# Reading a nanobody interface on VapC43, swap by swap

The starting design was a 114-residue nanobody set against VapC43, a putative bacterial ribonuclease. It leaned mostly on its second binding loop, CDR2, with help from CDR1 and the framework, and lay across a largely helical face of the target.

Target sequence: MSFGIDVNILLYASDRSSPWHEKASAFLQRCAAGSEVFCIAWVTAQSYLRMATHGSIFAQPLSADEAAGNVEALLALPHCRALWEDEGFWEVYR

Starting nanobody: QVQLQESGGGLVQAGGSLRLSCAASGSISSRYFRGWYRQAPGKQREFVAISGSFPYLYAGSVKGRFTISRDNAKNTVYLQMNSLEPEDTAVYYCNVRRSSRKYWGQGTQVTVSA

The two are predicted to dock like this:
């Protein structure tokens, strides 16, 4: 059984000022250390890139490279899967 | 123009510790560090530890034993490896990504004897 990562988990983990930062970070670590497959949907990746780089959302927004790198770091996990039709979309969009 | 140099590998007895270093040169900052990977002979490269701009994530087999740290002033990322086991024997690589390009070092050998 697999599940999708909510974009808010990624945003909270990216924002040390969030009151949910520690819980989100701990959740991602459990995902990485466990064996259950988890997924990042295209809309999740797209929303994360948009929101994590937006100055009106974060006091210290991420660069596009940093945000894309966070997604790619998760996708490098052996049990993390991308749910998008073509990796070509990722290379073009990013 | 970007070069990554892993160092700190060696031969160690089980239970021992090593600290690997990944120094970047050229235009790449250690803040773009993506992770540590390892490859044992005859096996595929596997994830050891990865980082973005915030949480450091570890493979289950190394969690609690390995720790990433960064020294941005020295443009270097470290992997502290404690309680080493023979199964940790591998060539260890760091990687960095900036823009669309990924950069890898040559690797540093870690050998853990029983």
């Amino acid at each position: 059984m697999s599940f999708g990562i909510d974009v808010n988990i990624l945003l909270y983990a990216s924002d040390r000022s969030s009151p949910w930062h520690e819980k989100a970070s701990a959740f991602l670590q459990r995902c990485a250390a466990g064996s259950e497959v988890f997924c990042i949907a295209w809309v999740t990746a797209q929303s994360y890139l948009r929101m994590a780089t937006h100055g009106s959302i974060f006091a210290q927004p991420l660069s596009a490279d940093e945000a894309a790198g966070n997604v790619e770091a998760l996708l490098a996990l052996p049990h993390c899967r991308a749910l998008w039709e073509d990796e070509g979309f990722w290379e073009v969009y990013r | 123009q970007v070069q990554l140099q892993e160092s700190g590998g060696g031969l160690v007895q089980a239970g021992g510790s090593l600290r690997l270093s990944c120094a970047a040169s050229g235009s790449i900052s250690s803040r773009y560090f993506r992770g540590w990977y390892r490859q044992a002979p005859g096996k595929q490269r596997e994830f050891v530890a990865i980082s973005g701009s915030f949480p450091y994530l570890y493979a289950g087999s190394v969690k609690g034993r390995f720790t990433i740290s960064r020294d941005n002033a020295k443009n270097t990322v470290y992997l502290q490896m404690n309680s080493l086991e023979p199964e940790d024997t591998a060539v260890y690589y760091c990687n960095v990504r900036r823009s669309s390009r990924k950069y890898w070092g040559q690797g540093t050998q870690v050998t853990v004897s029983a």

Residues are numbered sequentially along each chain, without an antibody numbering scheme. In CDR2, F54 rested against target A13 and N70, I50 covered target A73 and L77, and L57 met target L28, Q29 and A32. The backbone at nanobody S53 and Y58 took part in hydrogen bonds with target N70 and Q29, respectively. Framework F47 lay over target L77 and P78, framework K63 touched target Q29, and R34 in CDR1 reached target G69.

Every structure and binding change described here comes from a computational model judging predicted interfaces, and nothing was measured. Each candidate was built from and compared with the parent sequence, the best design up to that point.

## The CDR2 loop and its neighbors

The first candidate combined R31→S + F54→R + P55→L + S99→T, and predicted binding improved. The nanobody shifted on the target. In CDR2, R54 gave up the phenylalanine's contacts to hydrogen-bond with the backbone of target S14 and Q60, while L55 settled against target N70 and L74, where proline had only grazed other residues. S31 in CDR1 met target D65 and E66, and T99 in CDR3 brushed target E72. Leucine plausibly suited the greasy surface at L74, but no single swap could claim the gain. This became the parent sequence.

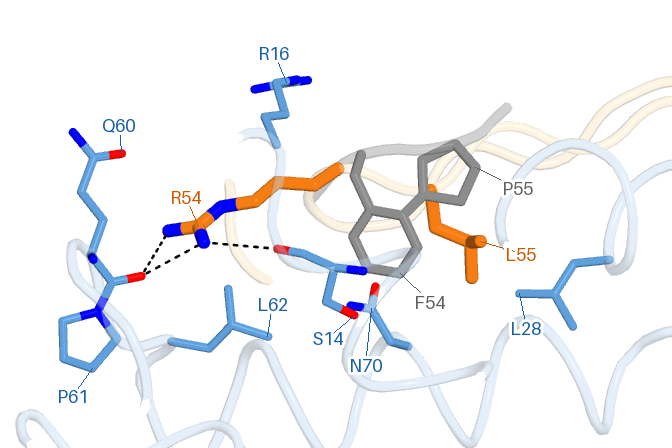
F54→R and P55→L near target S14, Q60, L62 and N70, with old side chains in gray, new ones in orange and target residues in blue. The close-ups each come from a single predicted structure, whose polar contacts are dashed; the description keeps to bonds found in a majority of the models.

With I50→E + Y56→E, both in CDR2, predicted binding was essentially unchanged. The glutamate at 50 only skimmed target A73, A76 and L77, loosening the isoleucine's contact, and position 56 stayed at the fringe of target Q29. A charge beside a nonpolar patch might be expected to cost something, and the contacts do not explain why it was tolerated. Neither swap was kept.

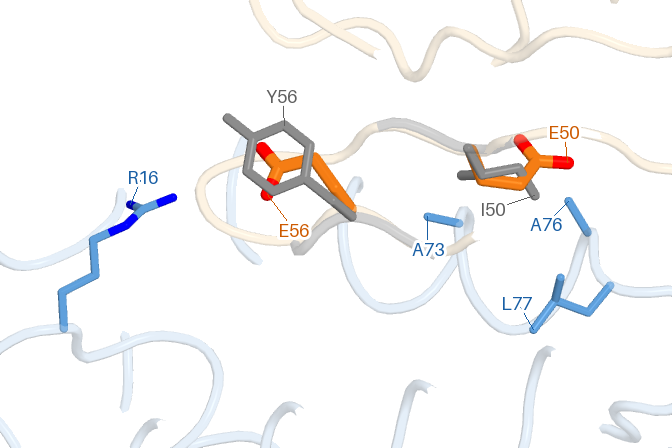
I50→E and Y56→E with target R16, A73, A76 and L77.

## CDR1 at the acidic helix

S31→T left the modelled interface about where it was. Threonine sat against target D65 and E66 just as serine had, so its extra methyl group apparently added little. Serine stayed.

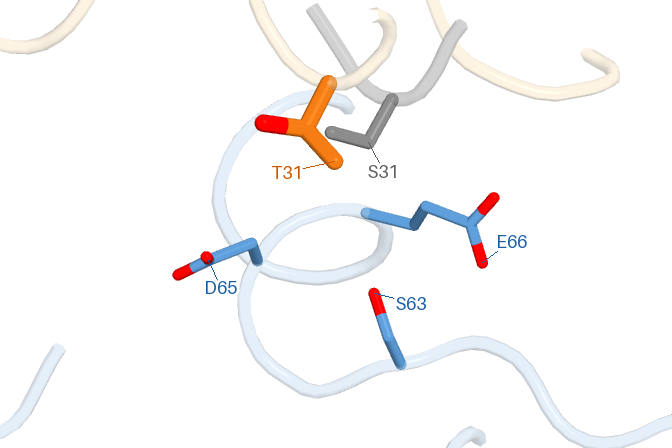
S31→T beside target S63, D65 and E66.

S31→R, restoring the original residue, was computed to be favorable. The long side chain ran along target D65 and A68 and formed a salt bridge with target E72, although it also approached the like charge of target R94. Nanobody I50 lost its contact with target L77. A positive charge is a reasonable match for this acidic helix, and R31 entered the parent sequence.

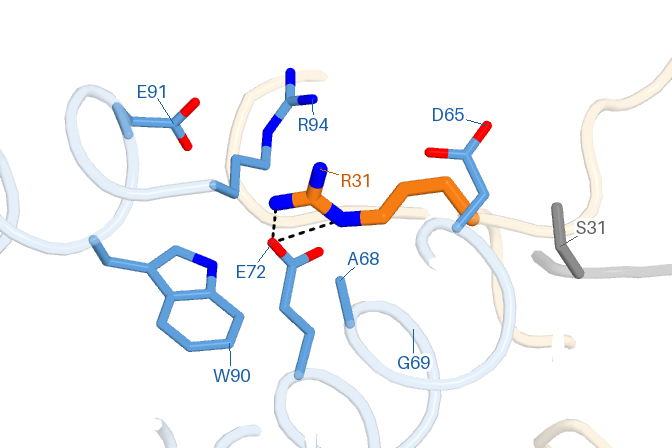
S31→R near target D65, A68, E72 and R94, with the old binder laid onto the new pose.

Next came R31→Y, which made no real difference to predicted binding. Tyrosine held no lasting contact with the target, so the salt bridge disappeared, but neighboring Y32 moved against target D65 and E66, and I50 reached target A76. Those contacts may have compensated, suggesting that the bridge was replaceable. The parent sequence kept R31.

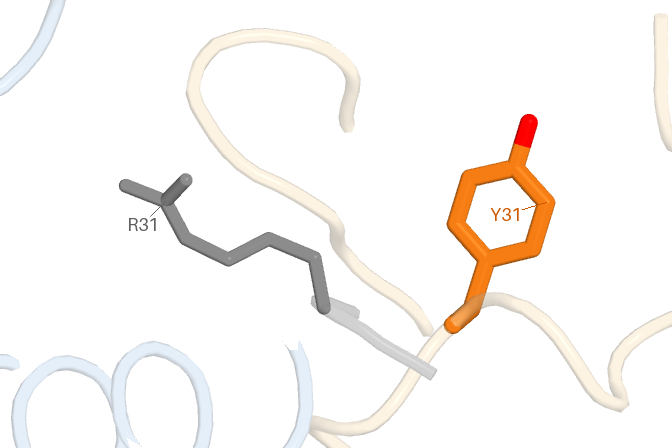
R31→Y, with the old binder laid onto the new pose and no target residue close enough to be drawn.

## The contacts at target N70 and E72

S53→P + T99→L was predicted to impair binding. In CDR2, proline touched target E66, G69 and N70 but lost serine's backbone hydrogen bond to N70, as might be expected of a residue with no amide hydrogen; nanobody R54 made one instead. In CDR3, leucine kept the backbone bond to target E72 and leaned on target R94, but could not replace threonine's side-chain bond to E72. Either swap could have been responsible, and both were dropped.

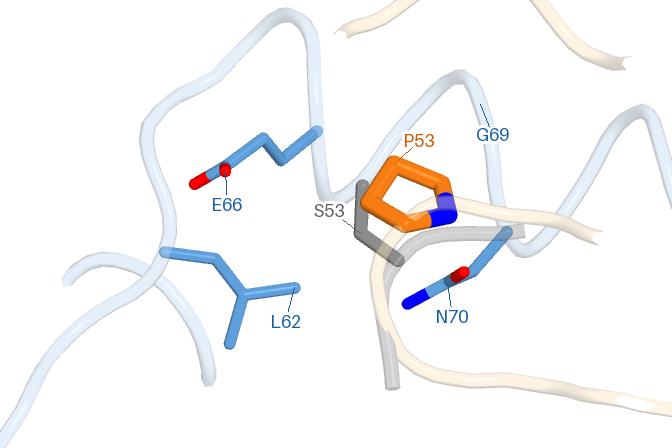
S53→P among target L62, E66, G69 and N70.

For G52→S + T99→A, the model saw little change in binding. The new CDR2 serine hydrogen-bonded to target N70, which glycine had hardly reached, while alanine kept only the backbone bond to target E72. A gain may have offset a loss, or neither mattered much. The parent sequence stood.

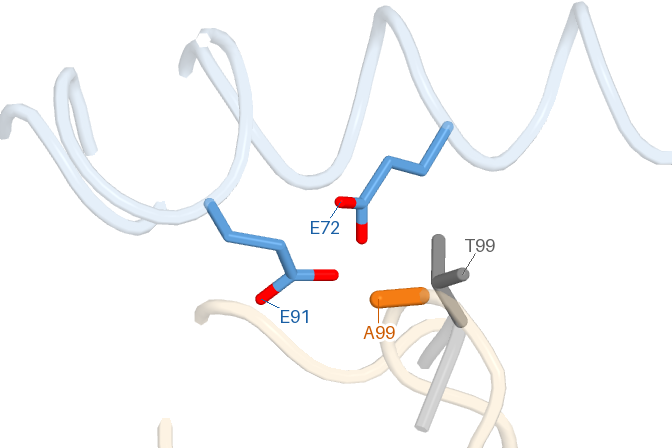
T99→A beside target E72 and E91.

## CDR3 and the charged edge

The modelled interface improved with R31→S + R97→E. S31 gave up the salt bridge to target E72 and returned to target D65 and E66. E97 in CDR3 made no stable contact, where arginine had just brushed target A76. Around them, nanobody S30 gained a hydrogen bond to target E66, and R98 now formed salt bridges with both target D65 and E72.

This candidate differed from the earlier S31 parent sequence only at position 97, which points to E97 as the useful change. Its effect was probably indirect, perhaps helping R98 settle against the acidic helix. Both swaps were carried forward.

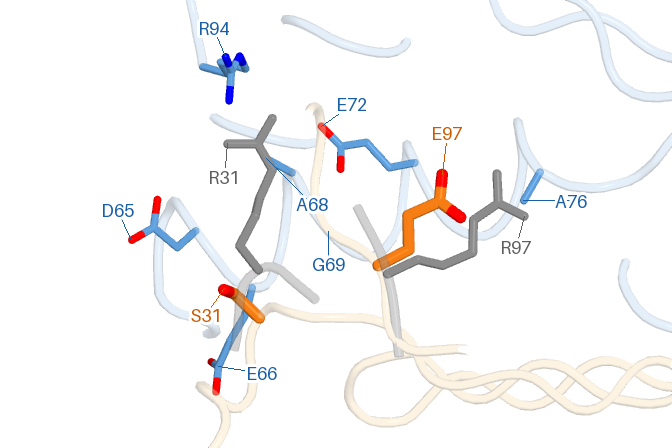
R31→S and R97→E with target D65, E66, E72, A76 and R94.

R98→Y + T99→V reduced predicted binding. Arginine's salt bridges to target D65 and E72 went, along with threonine's hydrogen bonds to target E72 and R94, and neither replacement stayed in touch with the target. Nanobody R34 picked up a bridge to E72, but S30 let go of target E66. Removing both a charge and a hydroxyl likely left CDR3 poorly matched to this polar surface, and the pair was discarded.

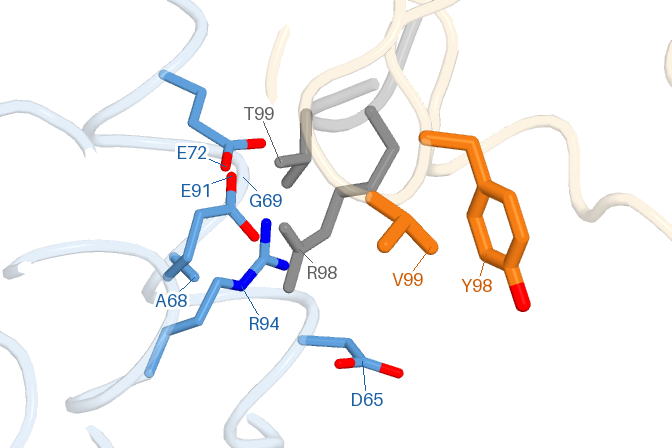
R98→Y and T99→V near target D65, E72, E91 and R94.

S30→H + R98→H + T99→V + S100→Q was computed to be unfavorable. Positions 98 and 99 again disengaged, and histidine in CDR1 only grazed target E66, to which serine had hydrogen-bonded. Q100 made a new hydrogen bond to target E91, apparently too little to compensate. Histidine is shorter than arginine and usually uncharged, so it is an unlikely substitute in a salt bridge, though its own effect was not isolated. None of these swaps was retained.

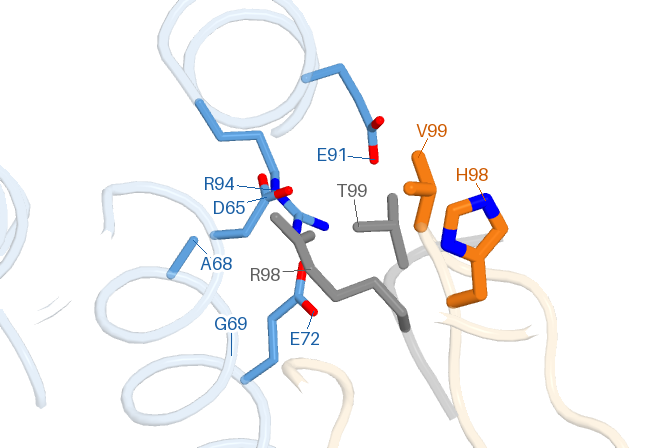
R98→H and T99→V near target D65, E72, E91 and R94.

## The hydrophobic patch and its rim

Y58→L + R98→K made the nanobody less likely to bind, by the model. At the end of CDR2, leucine kept the backbone hydrogen bond to target Q29 but lost the tyrosine's snug contact with it. Lysine preserved the charge at 98 yet held neither of arginine's salt bridges. CDR1 also rearranged, with S30 leaving target E66 and F33 leaving target E72. The parent sequence did not change.

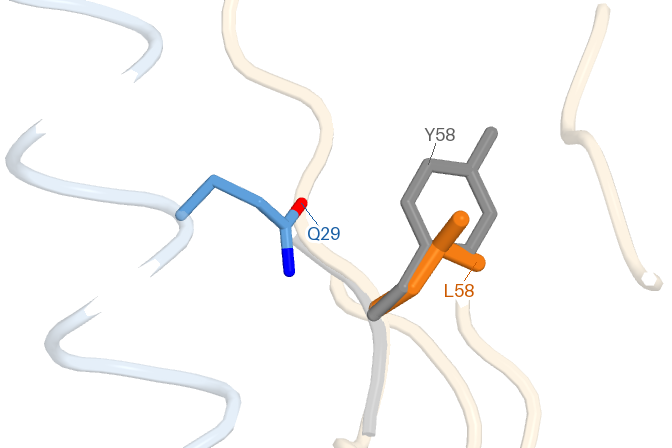
Y58→L beside target Q29.

With F33→D + L55→F + Y56→R + L57→H, predicted binding fell sharply. The model could no longer place the nanobody with confidence, so there were no new contacts to interpret. In the parent sequence, F33 had covered target E72, A73 and A76, while L55 and L57 shared a hydrophobic patch around target L28, A32, L74 and L77; Y56 was peripheral. An acid near E72, extra bulk at 55 and a polar ring at 57 are all plausible causes. The set was rejected.

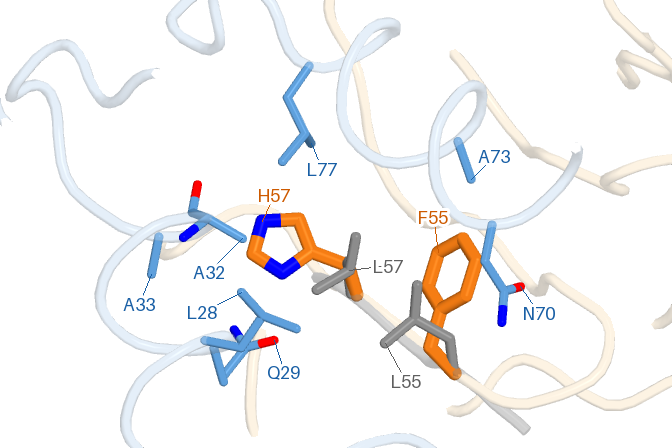
L57→H and L55→F near target L28, A32, N70 and L77, with the variant laid onto the earlier design's pose.

Y58→L was then tried alone, and the modelled interface deteriorated. Again the backbone bond to target Q29 survived while the close side-chain contact did not, and nanobody S30 and F33 slipped from target E66 and E72. This swap was therefore enough to do harm without the lysine at 98. The broad ring may help hold the whole nanobody in position, and Y58 stayed.

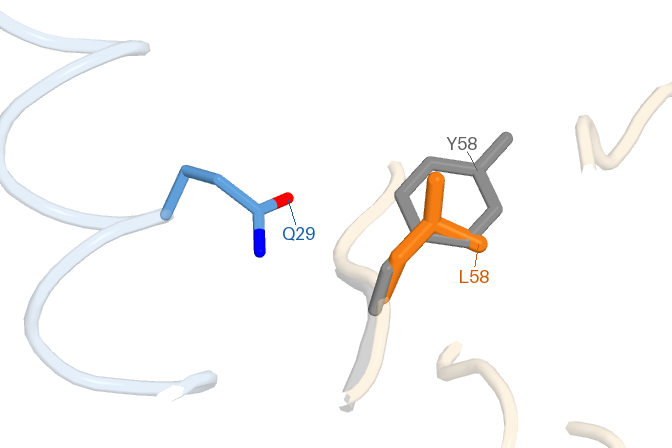
The single swap Y58→L next to target Q29.

## Around the target's central helix

S31→A was predicted to weaken binding. Alanine lost the contacts with target D65 and E66, and neighboring S30 lost its hydrogen bond to E66. New interactions from nanobody Y32 to target D65 and from R34 to target E72 did not make up for it. In this parent sequence, the serine hydroxyl may have helped seat CDR1 against the acidic surface, and it was retained.

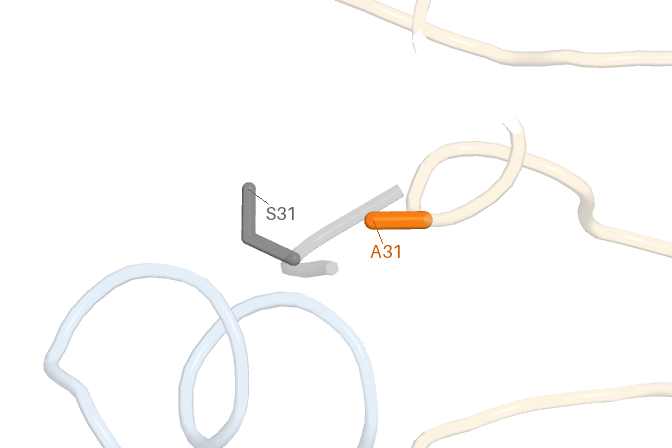
S31→A, with the old binder laid onto the new pose and no target residue near enough to be shown.

Predicted binding was reduced by Y58→E + T99→I. Both positions kept their backbone hydrogen bonds, to target Q29 and E72 respectively. However, glutamate lacked the ring's contact with Q29, and isoleucine, though it lay against E72, could not make threonine's side-chain bonds to target E72 and R94. Nanobody L57 also came away from target L74 and L77. The blame could not be divided, and neither swap was adopted.

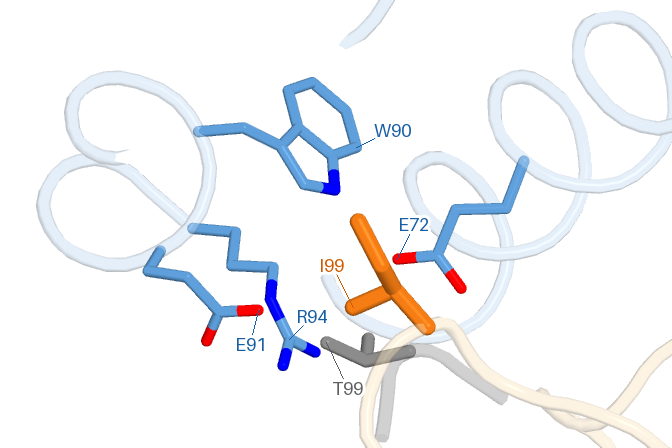
T99→I with target E72, W90, E91 and R94.

F33→A + R54→Q was predicted to improve binding. Alanine still touched target E72 and A73, giving up only A76. Glutamine traded arginine's bond to the backbone of target Q60 for side-chain and backbone hydrogen bonds with target N70, while nestling against target S14 and L62. CDR1 shifted toward target D65, with a hydrogen bond from S29 and a backbone-to-backbone bond from S31, as S30 lost its bond to target E66 and R98 its bridge to D65. The smaller residue may have let CDR1 reseat, and glutamine's amide is a natural partner for asparagine, but the two effects were not separated. The pair joined the parent sequence.

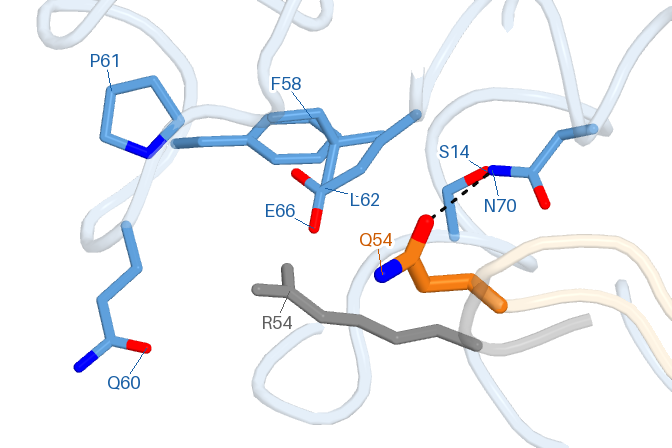
R54→Q among target S14, Q60, L62 and N70.

G52→K + S53→R + L57→V + S100→T was computed to be strongly unfavorable, leaving no reliable placement for the nanobody. G52 and S53 had sat near target N70, where long, charged side chains may not fit. Valine would reach less far than L57 into the patch of target L28, A32, L74 and L77, and S100 in CDR3 had been hydrogen-bonded to target E91. The cause remained uncertain, and the swaps were dropped.

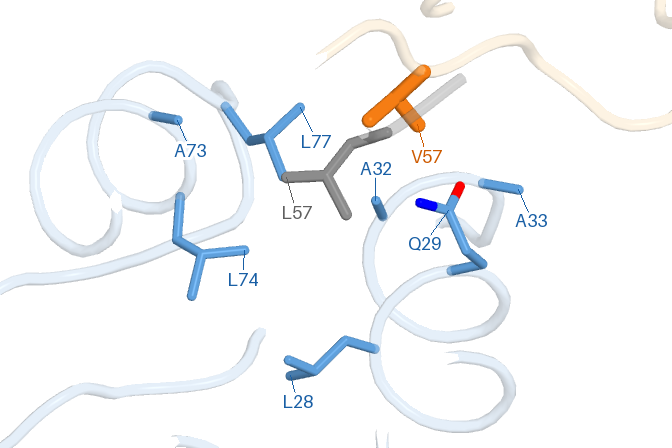
L57→V facing target L28, A32, L74 and L77.

## The complete interface

The best design was the one that gained A33 and Q54. Relative to the start it carried R31→S + F33→A + F54→Q + P55→L + R97→E + S99→T. Its predicted binding was far better, and its interface was modelled with confidence.

Final nanobody: QVQLQESGGGLVQAGGSLRLSCAASGSISSSYARGWYRQAPGKQREFVAISGSQLYLYAGSVKGRFTISRDNAKNTVYLQMNSLEPEDTAVYYCNVERTSRKYWGQGTQVTVSA

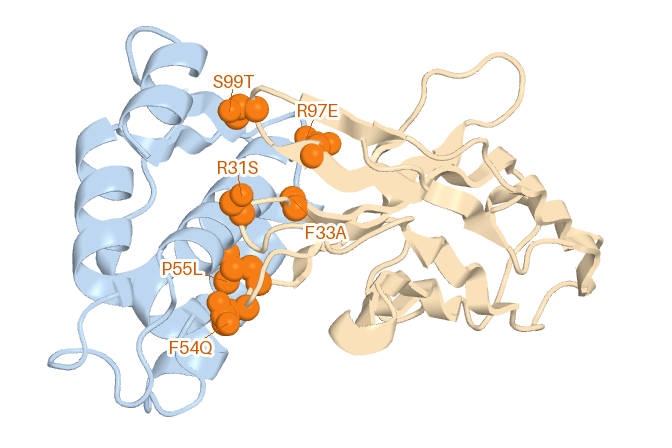
The whole final complex, with the target in pale blue, the nanobody in pale orange and side chains that differ from the start as orange spheres.

## What VapC43 wants from a binder

The predictions favor a hydrophobic center with polar contacts around it. Nanobody L55 and L57, supported by F47 and I50, covered the nonpolar surface around target L28, A32, L74 and L77, although position 50 appeared tolerant. Beside them, the favored arrangement had small residues at 52 and 53, glutamine at 54 bonding to target N70, and tyrosine at 58 against target Q29.

On the charged side, the model favored serines at 29 to 31 along target D65 and E66, with alanine at 33 accompanying Q54. In CDR3 it preferred glutamate over arginine at 97, followed by arginine, threonine and serine. In the final design, R98 formed a salt bridge with target E91, T99 and S100 hydrogen-bonded to the same residue, and the T99 backbone held target E72.

The clearest things to avoid are leucine at 58 and, alongside E97, alanine at 31. Evidence from combined swaps also argues against replacing R98 or L57, putting larger hydrophobic residues at 99, introducing proline at 53, or crowding positions 52 and 53 with long, charged side chains.